Side-chain edits to a nanobody modelled against a DUF177 domain-containing protein

Target, a DUF177 domain-containing protein from Chloroflexota (possibly a single domain of it): MMKLSRLRFNFGFLLEADYGTSRRIELDYPSIQLSDDVTLTPLQGTLTATRTTEGIYIQGRLESSMSLDCVRCLDEAIVPLEIALDELYYYPPQVAPPGEHRVGEDGMIDLAPLVRELSLLALPIKVLCRPDCLGLCQECGANLNLGDCGCDESDIDPRLAMLESLLKNSGNAN

Starting nanobody (VHH): QVQLVESGGGLVQVGGSLRLSCVVSGSNFSYYAVGWYRQAPGKRREMVADIFVRGFTDYAGSVKGRFTISRDNAKKTSYLQMNNVKPEDTGVYYCRLAEGGGYWGQGTQVTVSS

In silico complex, binder last:
């Protein structure tokens, strides 16, 4: 069974309308999965679809975020996104140049591929949970943002060094 | 509030040129498409030209090659350059901003005389 896209819209009315006619599309998804690797939480905003002489022009700004793995500590990083759509979908689909977006013959447009692509392009080069992420300890794998794991303890309490009545003051209390 | 004010209309001889301006206030102008429409007496209002956010333009077939739409986001202004005008270009020209359901100006009269 094919998975139904939640960003697939019917613009058949607009294809029959006068040039320049517009339709407003309000998006308010608490969460929406566009692909195995892209889930937007939330996806909110307004798009405008405009009938042009060559098809339907989709434009607007959407606000979102993605939960991704921090590249340093692997914990959750919440990356805010602004997704700007500004694309022509050619109609009829047969006249669309190669590689261009097109309106289905039934008047349907699925925006999910475009929104996914723009979301990925909006990501920073390095995804971090915080700007100053300390990452993981190389010895034990502990998340250093949560505290010192103690894997590299070289300090010796100076007061223990003074207790060399136990014979040793020539080095660390080994 | 969003307001649109057209200007530059008037009398122009056949074959002549005219430039219309539309100044927009109360909006994030650069976020939205801007269009020019016209209405001749006894006819429906029709799209003349649209310019979209990244500069894509669309023209009615009757004006393609003669009219040029442009925008200046810093001045929140759209222009319609009308060249080689014809009597059928006579009408009231309206500017439209594609914010929400659309905002319209009051219109500017263009009259093409022989």
């Amino acid at each position: 069974m094919m998975k139904l896209s939640r960003l697939r819209f019917n613009f058949g009315f607009l294809l029959e309308a006068d040039y320049g006619t517009s339709r407003r599309i309000e998006l308010d998804y608490p969460s929406i999965q566009l692909s195995d690797d892209v889930t937007l939480t939330p996806l909110q905003g307004t798009l405008t679809a405009t009938r042009t002489t060559e098809g339907i022009y989709i434009q607007g700004r959407l606000e979102s975020s993605m939960s991704l793995d921090c590249v340093r500590c692997l914990d959750e990083a919440i990356v805010p996104l602004e997704i700007a759509l500004d694309e022509l979908y050619y109609y009829p689909p047969q006249v669309a140049p190669p590689g261009e977006h097109r309106v289905g013959e039934d008047g349907m447009i699925d925006l999910a591929p475009l929104v996914r692509e723009l979301s990925l392009l909006a990501l920073p080069i390095k995804v971090l949970c915080r700007p100053d992420c300390l990452g993981l300890c190389q010895e034990c794998g502990a998340n250093l943002n949560l505290g010192d794991c103690g894997c590299d303890e070289s300090d010796i309490d100076p007061r223990l060094a003074m207790l060399e009545s136990l014979l040793k003051n020539s080095g660390n209390a080994n | 509030q969003v307001q649109l004010v057209e200007s530059g209309g008037g009398l122009v001889q056949v074959g002549g040129s005219l430039r219309l301006s539309c100044v927009v206030s109360g909006s994030n102008f650069s976020y939205y498409a801007v269009g020019w429409y016209r209405q001749a007496p006894g006819k429906r209002r029709e799209m003349v030209a649209d310019i979209f956010v990244r500069g894509f333009t669309d023209y009615a077939g009757s004006v393609k090659g003669r009219f040029t739409i442009s925008r200046d986001n810093a001045k929140k202004t759209s222009y319609l350059q009308m060249n080689n005008v014809k009597p059928e270009d006579t009408g009231v020209y309206y500017c439209r901003l594609a914010e929400g359901g659309g905002y319209w100006g009051q219109g500017t009269q263009v009259t093409v005389s022989s």

The site was a face of the target's strands, including Gly20, Ser22, Thr50, Tyr57, Gln59, Arg61, Asp86 and Leu88, bordered by loops at Asp18–Tyr19 and Thr52–Glu54. The nanobody met it with all three CDRs and part of its framework. All structures and outcomes were computed, not measured, with each effect resting on a predicted assessment of the interface. Numbering is sequential along each chain and follows no antibody scheme. Every edit was made to the binder, on the current lead (the best design so far).

Round 1. With glycine in place of Ala33 and tryptophan in place of Phe56, the binder was predicted to hold the target far less firmly, and no reliable pose emerged. Ala33 had only grazed target Gln59, whereas Phe56 had packed against target Tyr57 and Leu88. The larger indole may have fitted poorly there, or glycine may have loosened CDR1. Neither edit was kept.

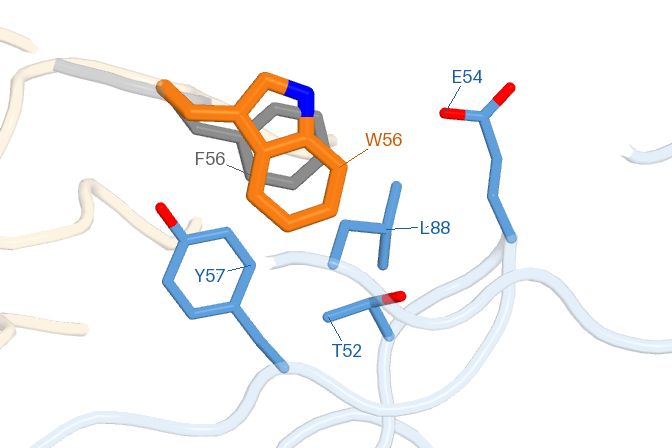
Tryptophan in place of Phe56 near target Tyr57 and Leu88, overlaid on the earlier pose, with the old side chain gray, the new one orange and target residues blue. The close-ups each come from a single predicted structure, whose polar contacts are dashed; some don't hold up in repeat predictions, and the text doesn't count them.

Round 2. Glycine in place of Phe52 and asparagine in place of Arg54 greatly hurt predicted binding, leaving the binder's placement uncertain. The Phe52 ring had rested on target Thr50, Thr52 and Tyr57, and Arg54 had formed a salt bridge with target Asp86. Glycine offers no side chain for such packing and asparagine no charge, so either loss could have mattered. The starting design remained the current lead.

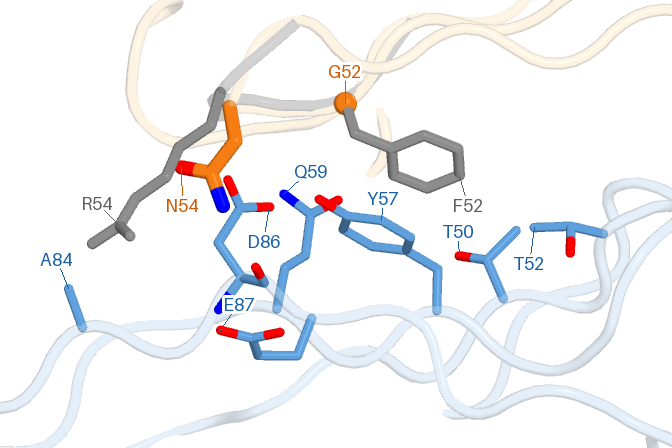
Glycine in place of Phe52 and asparagine in place of Arg54, overlaid on the earlier pose near target Thr50, Tyr57 and Asp86.

Round 3. The model indicated that leucine in place of Ala33 and serine in place of Arg96 severely weakened the interface, with no dependable pose. Arg96 had hydrogen-bonded to target Ser22, probably beyond a serine's reach, while leucine added bulk near target Gln59. Both edits were discarded.

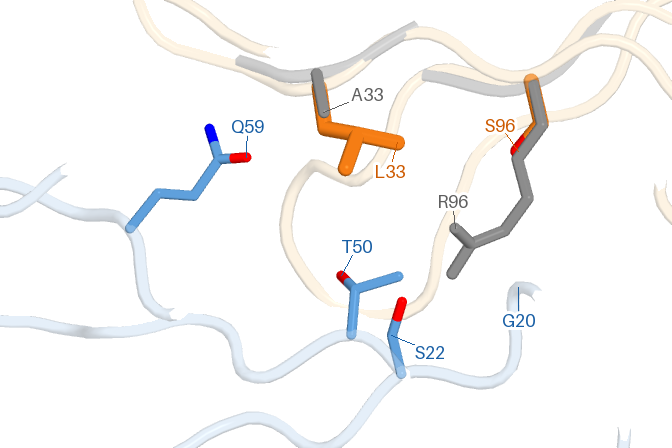
Serine in place of Arg96 and leucine in place of Ala33, overlaid on the earlier pose near target Ser22 and Gln59.

Round 4. When threonine in place of Val53 and lysine in place of Arg54 were modelled, the complex was stabilized. Val53 had packed against target Gln59; threonine, similar in shape but bearing a hydroxyl, hydrogen-bonded to target Asp86. Lys54 retained arginine's packing and backbone hydrogen bond with Asp86 but not its salt bridge, and binder Tyr37 lost its packing on target Gly20. The new hydrogen bond may have outweighed these losses. Both edits entered the current lead.

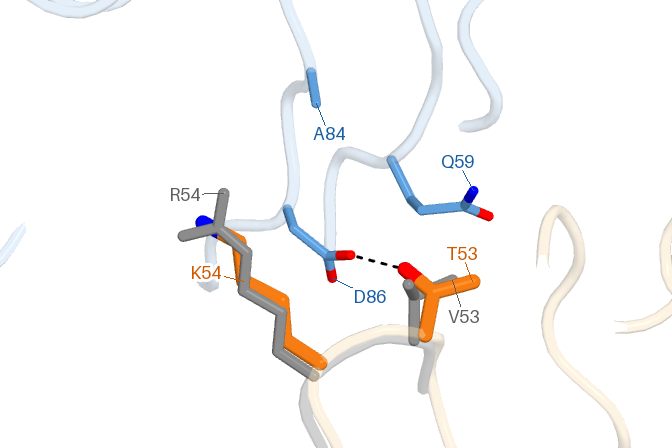
Lysine in place of Arg54 and threonine in place of Val53, with target Gln59, Ala84 and Asp86.

Round 5. With isoleucine in place of Phe56 and proline in place of Arg96, the predicted hold on the target was much weaker, and the binder could not be placed reliably. Isoleucine removed the flat ring lying against target Tyr57 and Leu88. Arg96 had only skimmed target Gly20 and Ser22 in the current lead, but proline could have distorted the base of CDR3. Neither was retained.

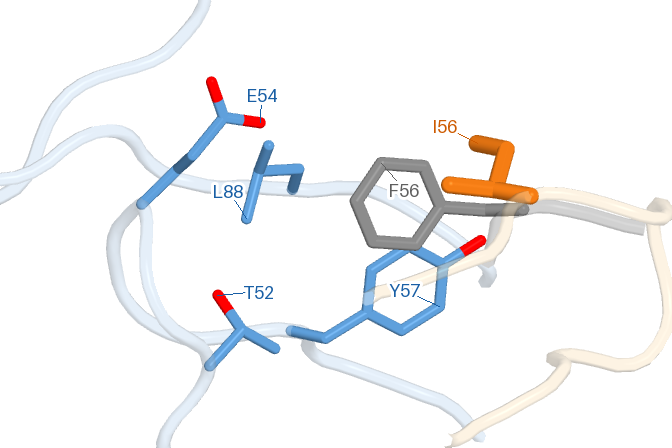
Isoleucine in place of Phe56, overlaid on the earlier pose near target Tyr57 and Leu88.

Round 6. Asparagine in place of Lys54 and glutamate in place of Gly100 were very harmful to predicted binding, and gave no trustworthy pose. Lys54 had packed on target Asp86 and bonded to it through the backbone, while Gly100 had only brushed target Arg24. Glutamate might have been expected to suit an arginine neighbour, so the contacts offered no clear explanation. The current lead stood.

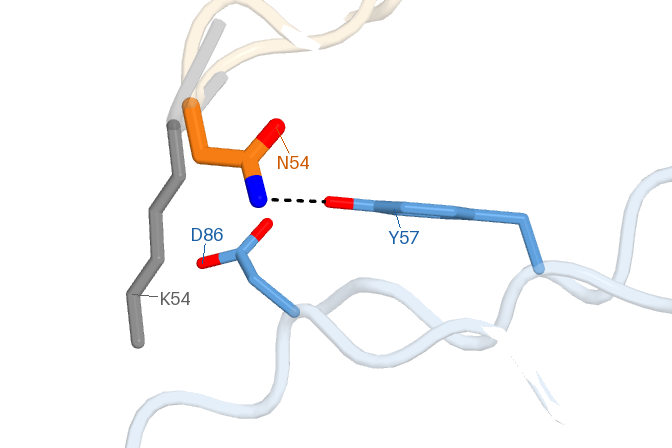
Asparagine in place of Lys54, with target Tyr57 and Asp86.

Round 7. According to the model, leucine in place of Ala33 and tryptophan in place of Asp58 weakened the interface sharply, leaving the pose unresolved. Asp58 had packed on target Thr52 and Thr53 and hydrogen-bonded to both the backbone and side chain of the latter. A bulky indole was unlikely to reproduce those bonds, although leucine near target Gln59 could also have been responsible. Both were dropped.

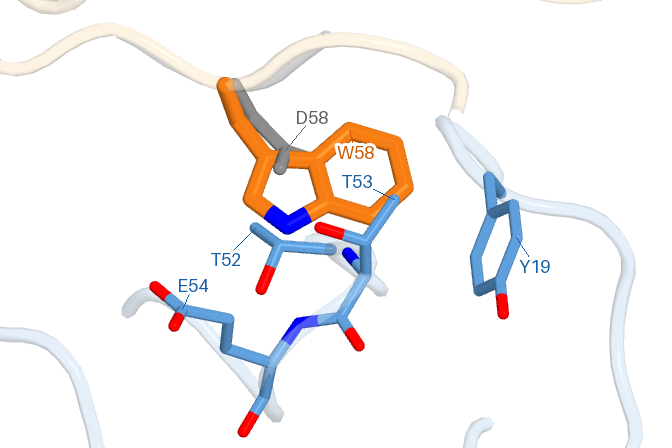
Tryptophan in place of Asp58, overlaid on the earlier pose near target Thr52 and Thr53.

Round 8. When aspartate in place of Thr53 and histidine in place of Arg96 were modelled, the complex was strongly destabilized and had no convincing arrangement. Aspartate put a negative charge where threonine had hydrogen-bonded to target Asp86, plausibly causing repulsion. Histidine also shortened the side chain facing target Gly20 and Ser22. Neither was carried forward.

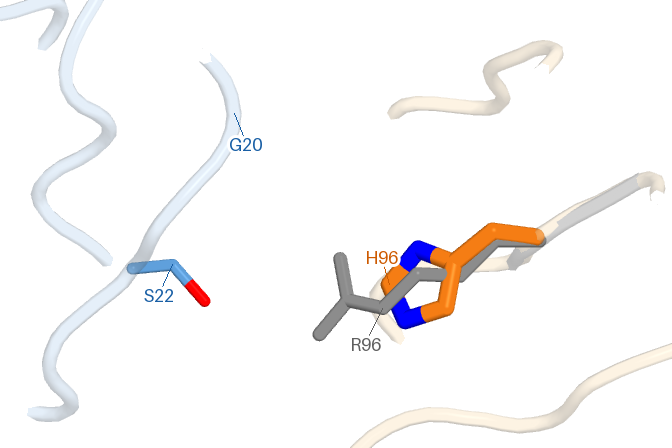
Histidine in place of Arg96, overlaid on the earlier pose near target Gly20 and Ser22.

Round 9. With arginine in place of both Tyr31 and Thr53, the binder was predicted to grip the target far less firmly. Arg53 traded threonine's hydrogen bond for packing and a salt bridge with target Asp86. Arg31 still packed on target Arg61, but brought like charges together and lacked the backbone hydrogen bond that Tyr31 had made to target Gln59. Those costs may have exceeded any gain from the salt bridge, and the pair was rejected.

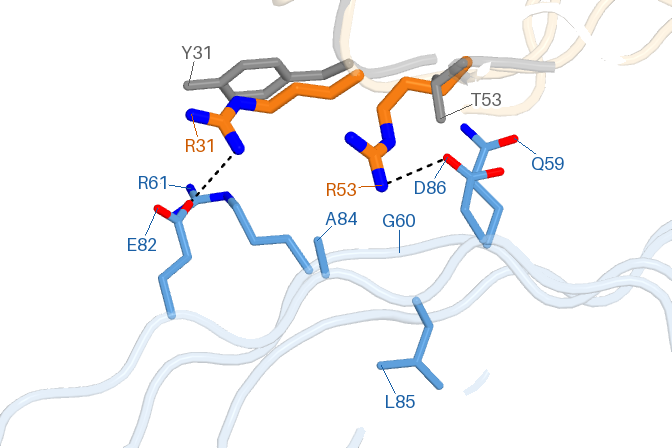
Arginine in place of Thr53 and Tyr31, with target Gln59, Arg61 and Asp86.

Round 10. Glutamate in place of Asp50 and aspartate in place of Gly101 helped predicted binding. Binder residue 50 only grazed target Gly20 and Thr50, before and after. Gly101 had made no steady contact, whereas Asp101 came into light contact with target Arg24; binder Met47 meanwhile lost its packing on Gly20. Charge attraction to Arg24 was a possible cause, though such faint contacts explained little. Both edits joined the current lead.

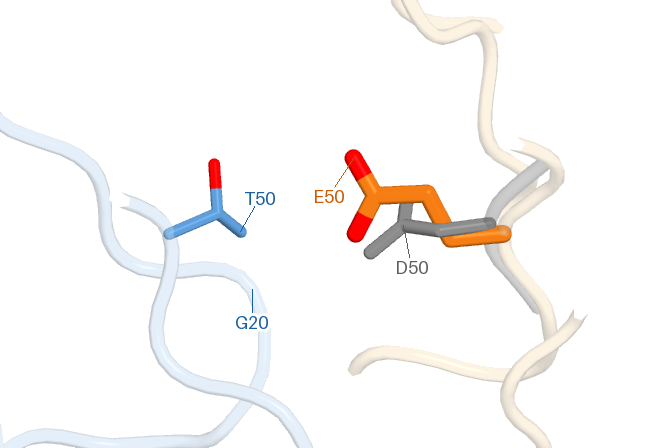
Glutamate in place of Asp50, with target Gly20 and Thr50.

Round 11. In the model, arginine in place of Tyr32 and glycine in place of Asp101 weakened the interface greatly. Arg32, like tyrosine, made only glancing contact with target Gln59. The return to glycine removed the contact with target Arg24, and binder Thr53 lost the packing on Gln59 that it had in the current lead. This was consistent with a useful acid at 101, but Arg32 could equally have disturbed CDR1. Neither was adopted.

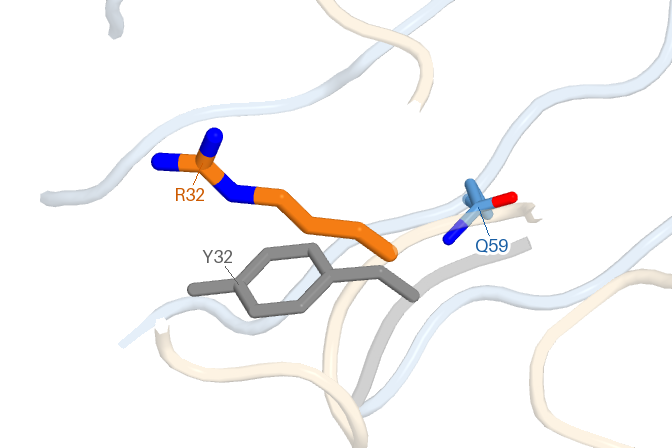
Arginine in place of Tyr32, with target Gln59.

Round 12. Modelling leucine in place of Glu50 and phenylalanine in place of Ala98 gave a more stable complex. Ala98 had scarcely reached target Thr48, whereas the new ring packed on target Ser22 and Thr50. Leu50 lightly touched target Gly20, Thr50, Arg51 and Thr52. Binder Met47 regained its packing on Gly20 and Arg96 hydrogen-bonded to the Gly20 backbone, although binder Thr53 lost its packing on target Gln59. Nonpolar bulk probably filled the space above these mostly small target residues. Both edits passed into the current lead.

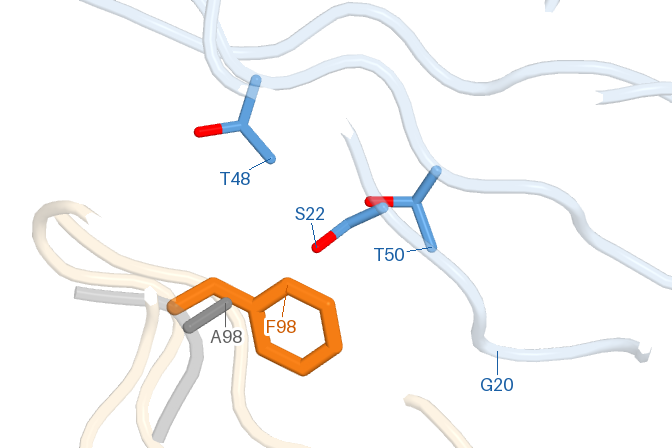
Phenylalanine in place of Ala98, with target Gly20, Ser22, Thr48 and Thr50.

Round 13. With leucine in place of Phe52 and glutamine in place of Arg96, the computed hold was far looser, and no credible pose was found. Leucine may have covered target Thr50, Thr52 and Tyr57 less fully than the ring had. Glutamine, shorter and neutral, may have been unable to keep arginine's hydrogen bonds to target Gly20 and Ser22. Both were set aside.

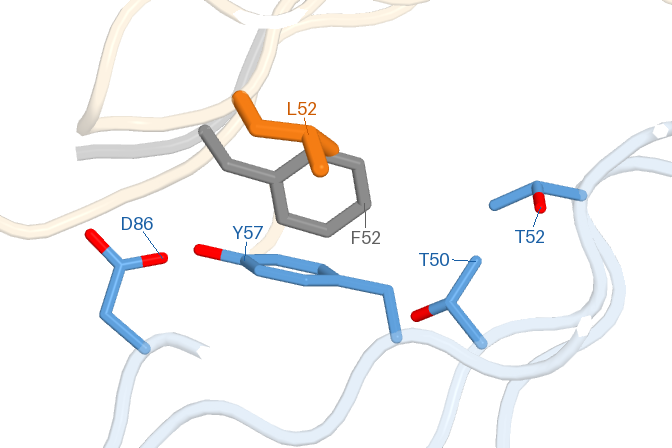
Leucine in place of Phe52, with target Thr50, Thr52 and Tyr57.

Round 14. Asparagine in place of Lys54 and tryptophan in place of Phe98 hurt predicted binding badly. Asn54 hydrogen-bonded to target Tyr57 but lost lysine's contacts with target Asp86 and its salt bridge, present in the current lead, with target Glu87. Trp98 packed on target Gly20, Thr21 and Ser22, leaving target Thr50. Binder Leu50 gained packing on Gly20, but Tyr37 lost its hydrogen bond there and Tyr31 lost its hold on target Gln59 and Arg61. Such scattered losses suggested that the larger ring had shifted the binder. Neither edit was kept.

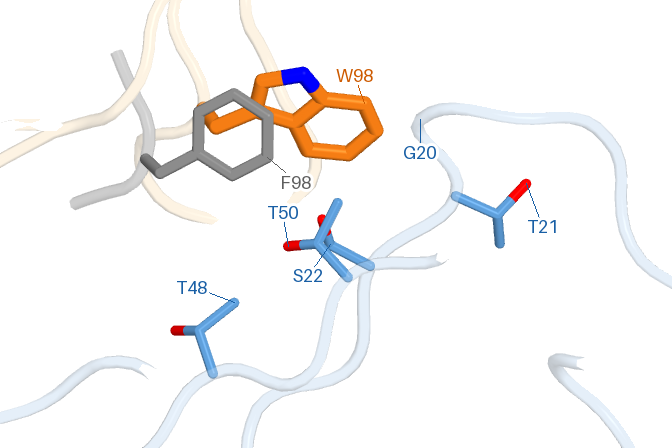
Tryptophan in place of Phe98, with target Gly20, Thr21, Ser22 and Thr50.

Round 15. The model left the interface about as strong with phenylalanine in place of Tyr32 and tyrosine in place of Phe98. Phe32 still only brushed target Gln59. Tyr98 kept the packing on target Ser22 and Thr50, and added packing and a hydrogen bond at target Gly20. Binder Leu50 and Thr53 gained packing on Gly20 and Gln59 respectively, while Tyr37 and Met47 lost theirs on Gly20. Gains and losses apparently balanced, and the current lead was unchanged.

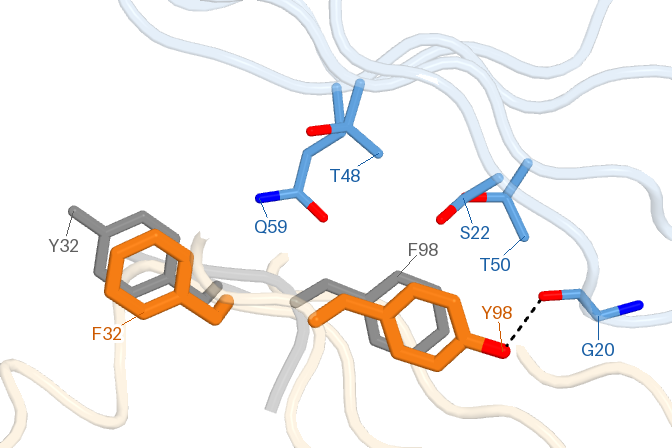
Tyrosine in place of Phe98 and phenylalanine in place of Tyr32, with target Gly20, Ser22, Thr50 and Gln59.

Round 16. When isoleucine in place of Tyr31 and asparagine in place of Lys54 were modelled, the complex was essentially unaffected. Ile31 preserved the backbone hydrogen bond to target Gln59 and the packing on target Arg61. Asn54 kept the contacts with target Asp86, exchanging the salt bridge to target Glu87 for a hydrogen bond to target Tyr57. Asparagine was thus tolerable here, which cast suspicion on its partner edits in rounds 2, 6 and 14. The current lead was retained.

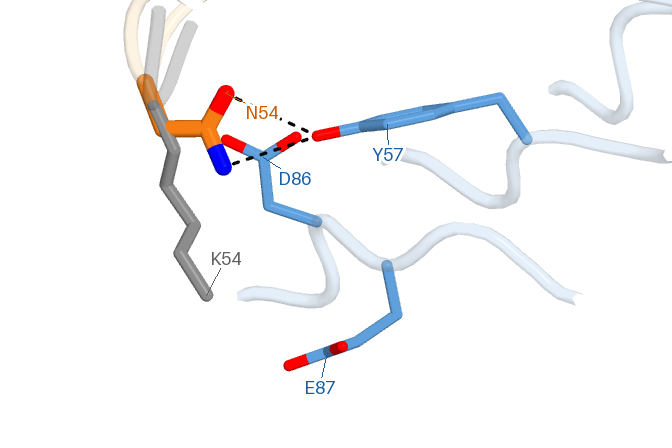
Asparagine in place of Lys54, with target Tyr57, Asp86 and Glu87.

Round 17. With leucine in place of Gly100 and glutamate in place of Asp101, the binder was predicted to hold the target about as firmly. Gly100 had grazed target Arg24 and Thr48, and leucine grazed only Arg24. Glu101 maintained the salt bridge that Asp101 made with Arg24 in the current lead, suggesting that either acid could serve. Binder Thr53 regained packing on target Gln59, without overall benefit. Neither edit was carried forward.

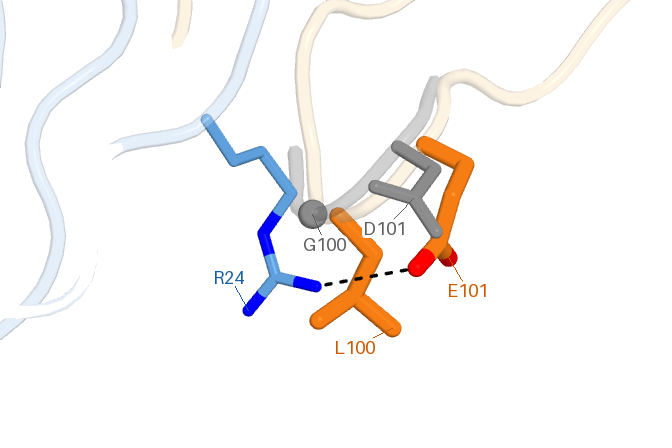
Glutamate in place of Asp101 and leucine in place of Gly100, with target Arg24.

The best design overall came from round 12 and differed from the start by Leu50, Thr53, Lys54, Phe98 and Asp101. Its interface was confidently modelled, and its predicted binding was far better than that of the starting design.

Final nanobody: QVQLVESGGGLVQVGGSLRLSCVVSGSNFSYYAVGWYRQAPGKRREMVALIFTKGFTDYAGSVKGRFTISRDNAKKTSYLQMNNVKPEDTGVYYCRLFEGDGYWGQGTQVTVSS

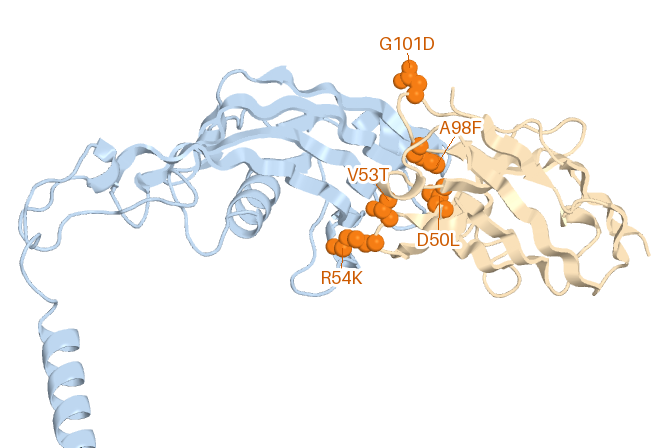
The final complex, with the target pale blue, the binder pale orange and side chains differing from the start as orange spheres.

Because edits came in pairs, preferences at single positions remained inferences. The predictions favored binder phenylalanines at 52 and 56 over the target patch around Tyr57, and phenylalanine or tyrosine at 98 over target Ser22 and Thr50, accompanied by leucine at 50. Polar support came from binder Asp58 at target Thr53, Arg96 at target Gly20 and Ser22, threonine at 53 beside target Asp86, and an acid at 101 facing target Arg24. Position 54 accepted lysine or asparagine when contact with Asp86 persisted, and position 31 accepted tyrosine or isoleucine against target Arg61. The unedited framework residues Tyr37, Arg44 and Met47 engaged target Asp18–Gly20.

The predictions disfavored designs that replaced binder Ala33, Phe52, Phe56, Asp58 or Arg96, or that carried tryptophan at 98, glutamate at 100, arginine at 31 or 32, or a charged residue at 53. Overall, they favored moderately sized rings on the target's strands and polar partners around the edge, with no like charges set against target Arg61 or Asp86.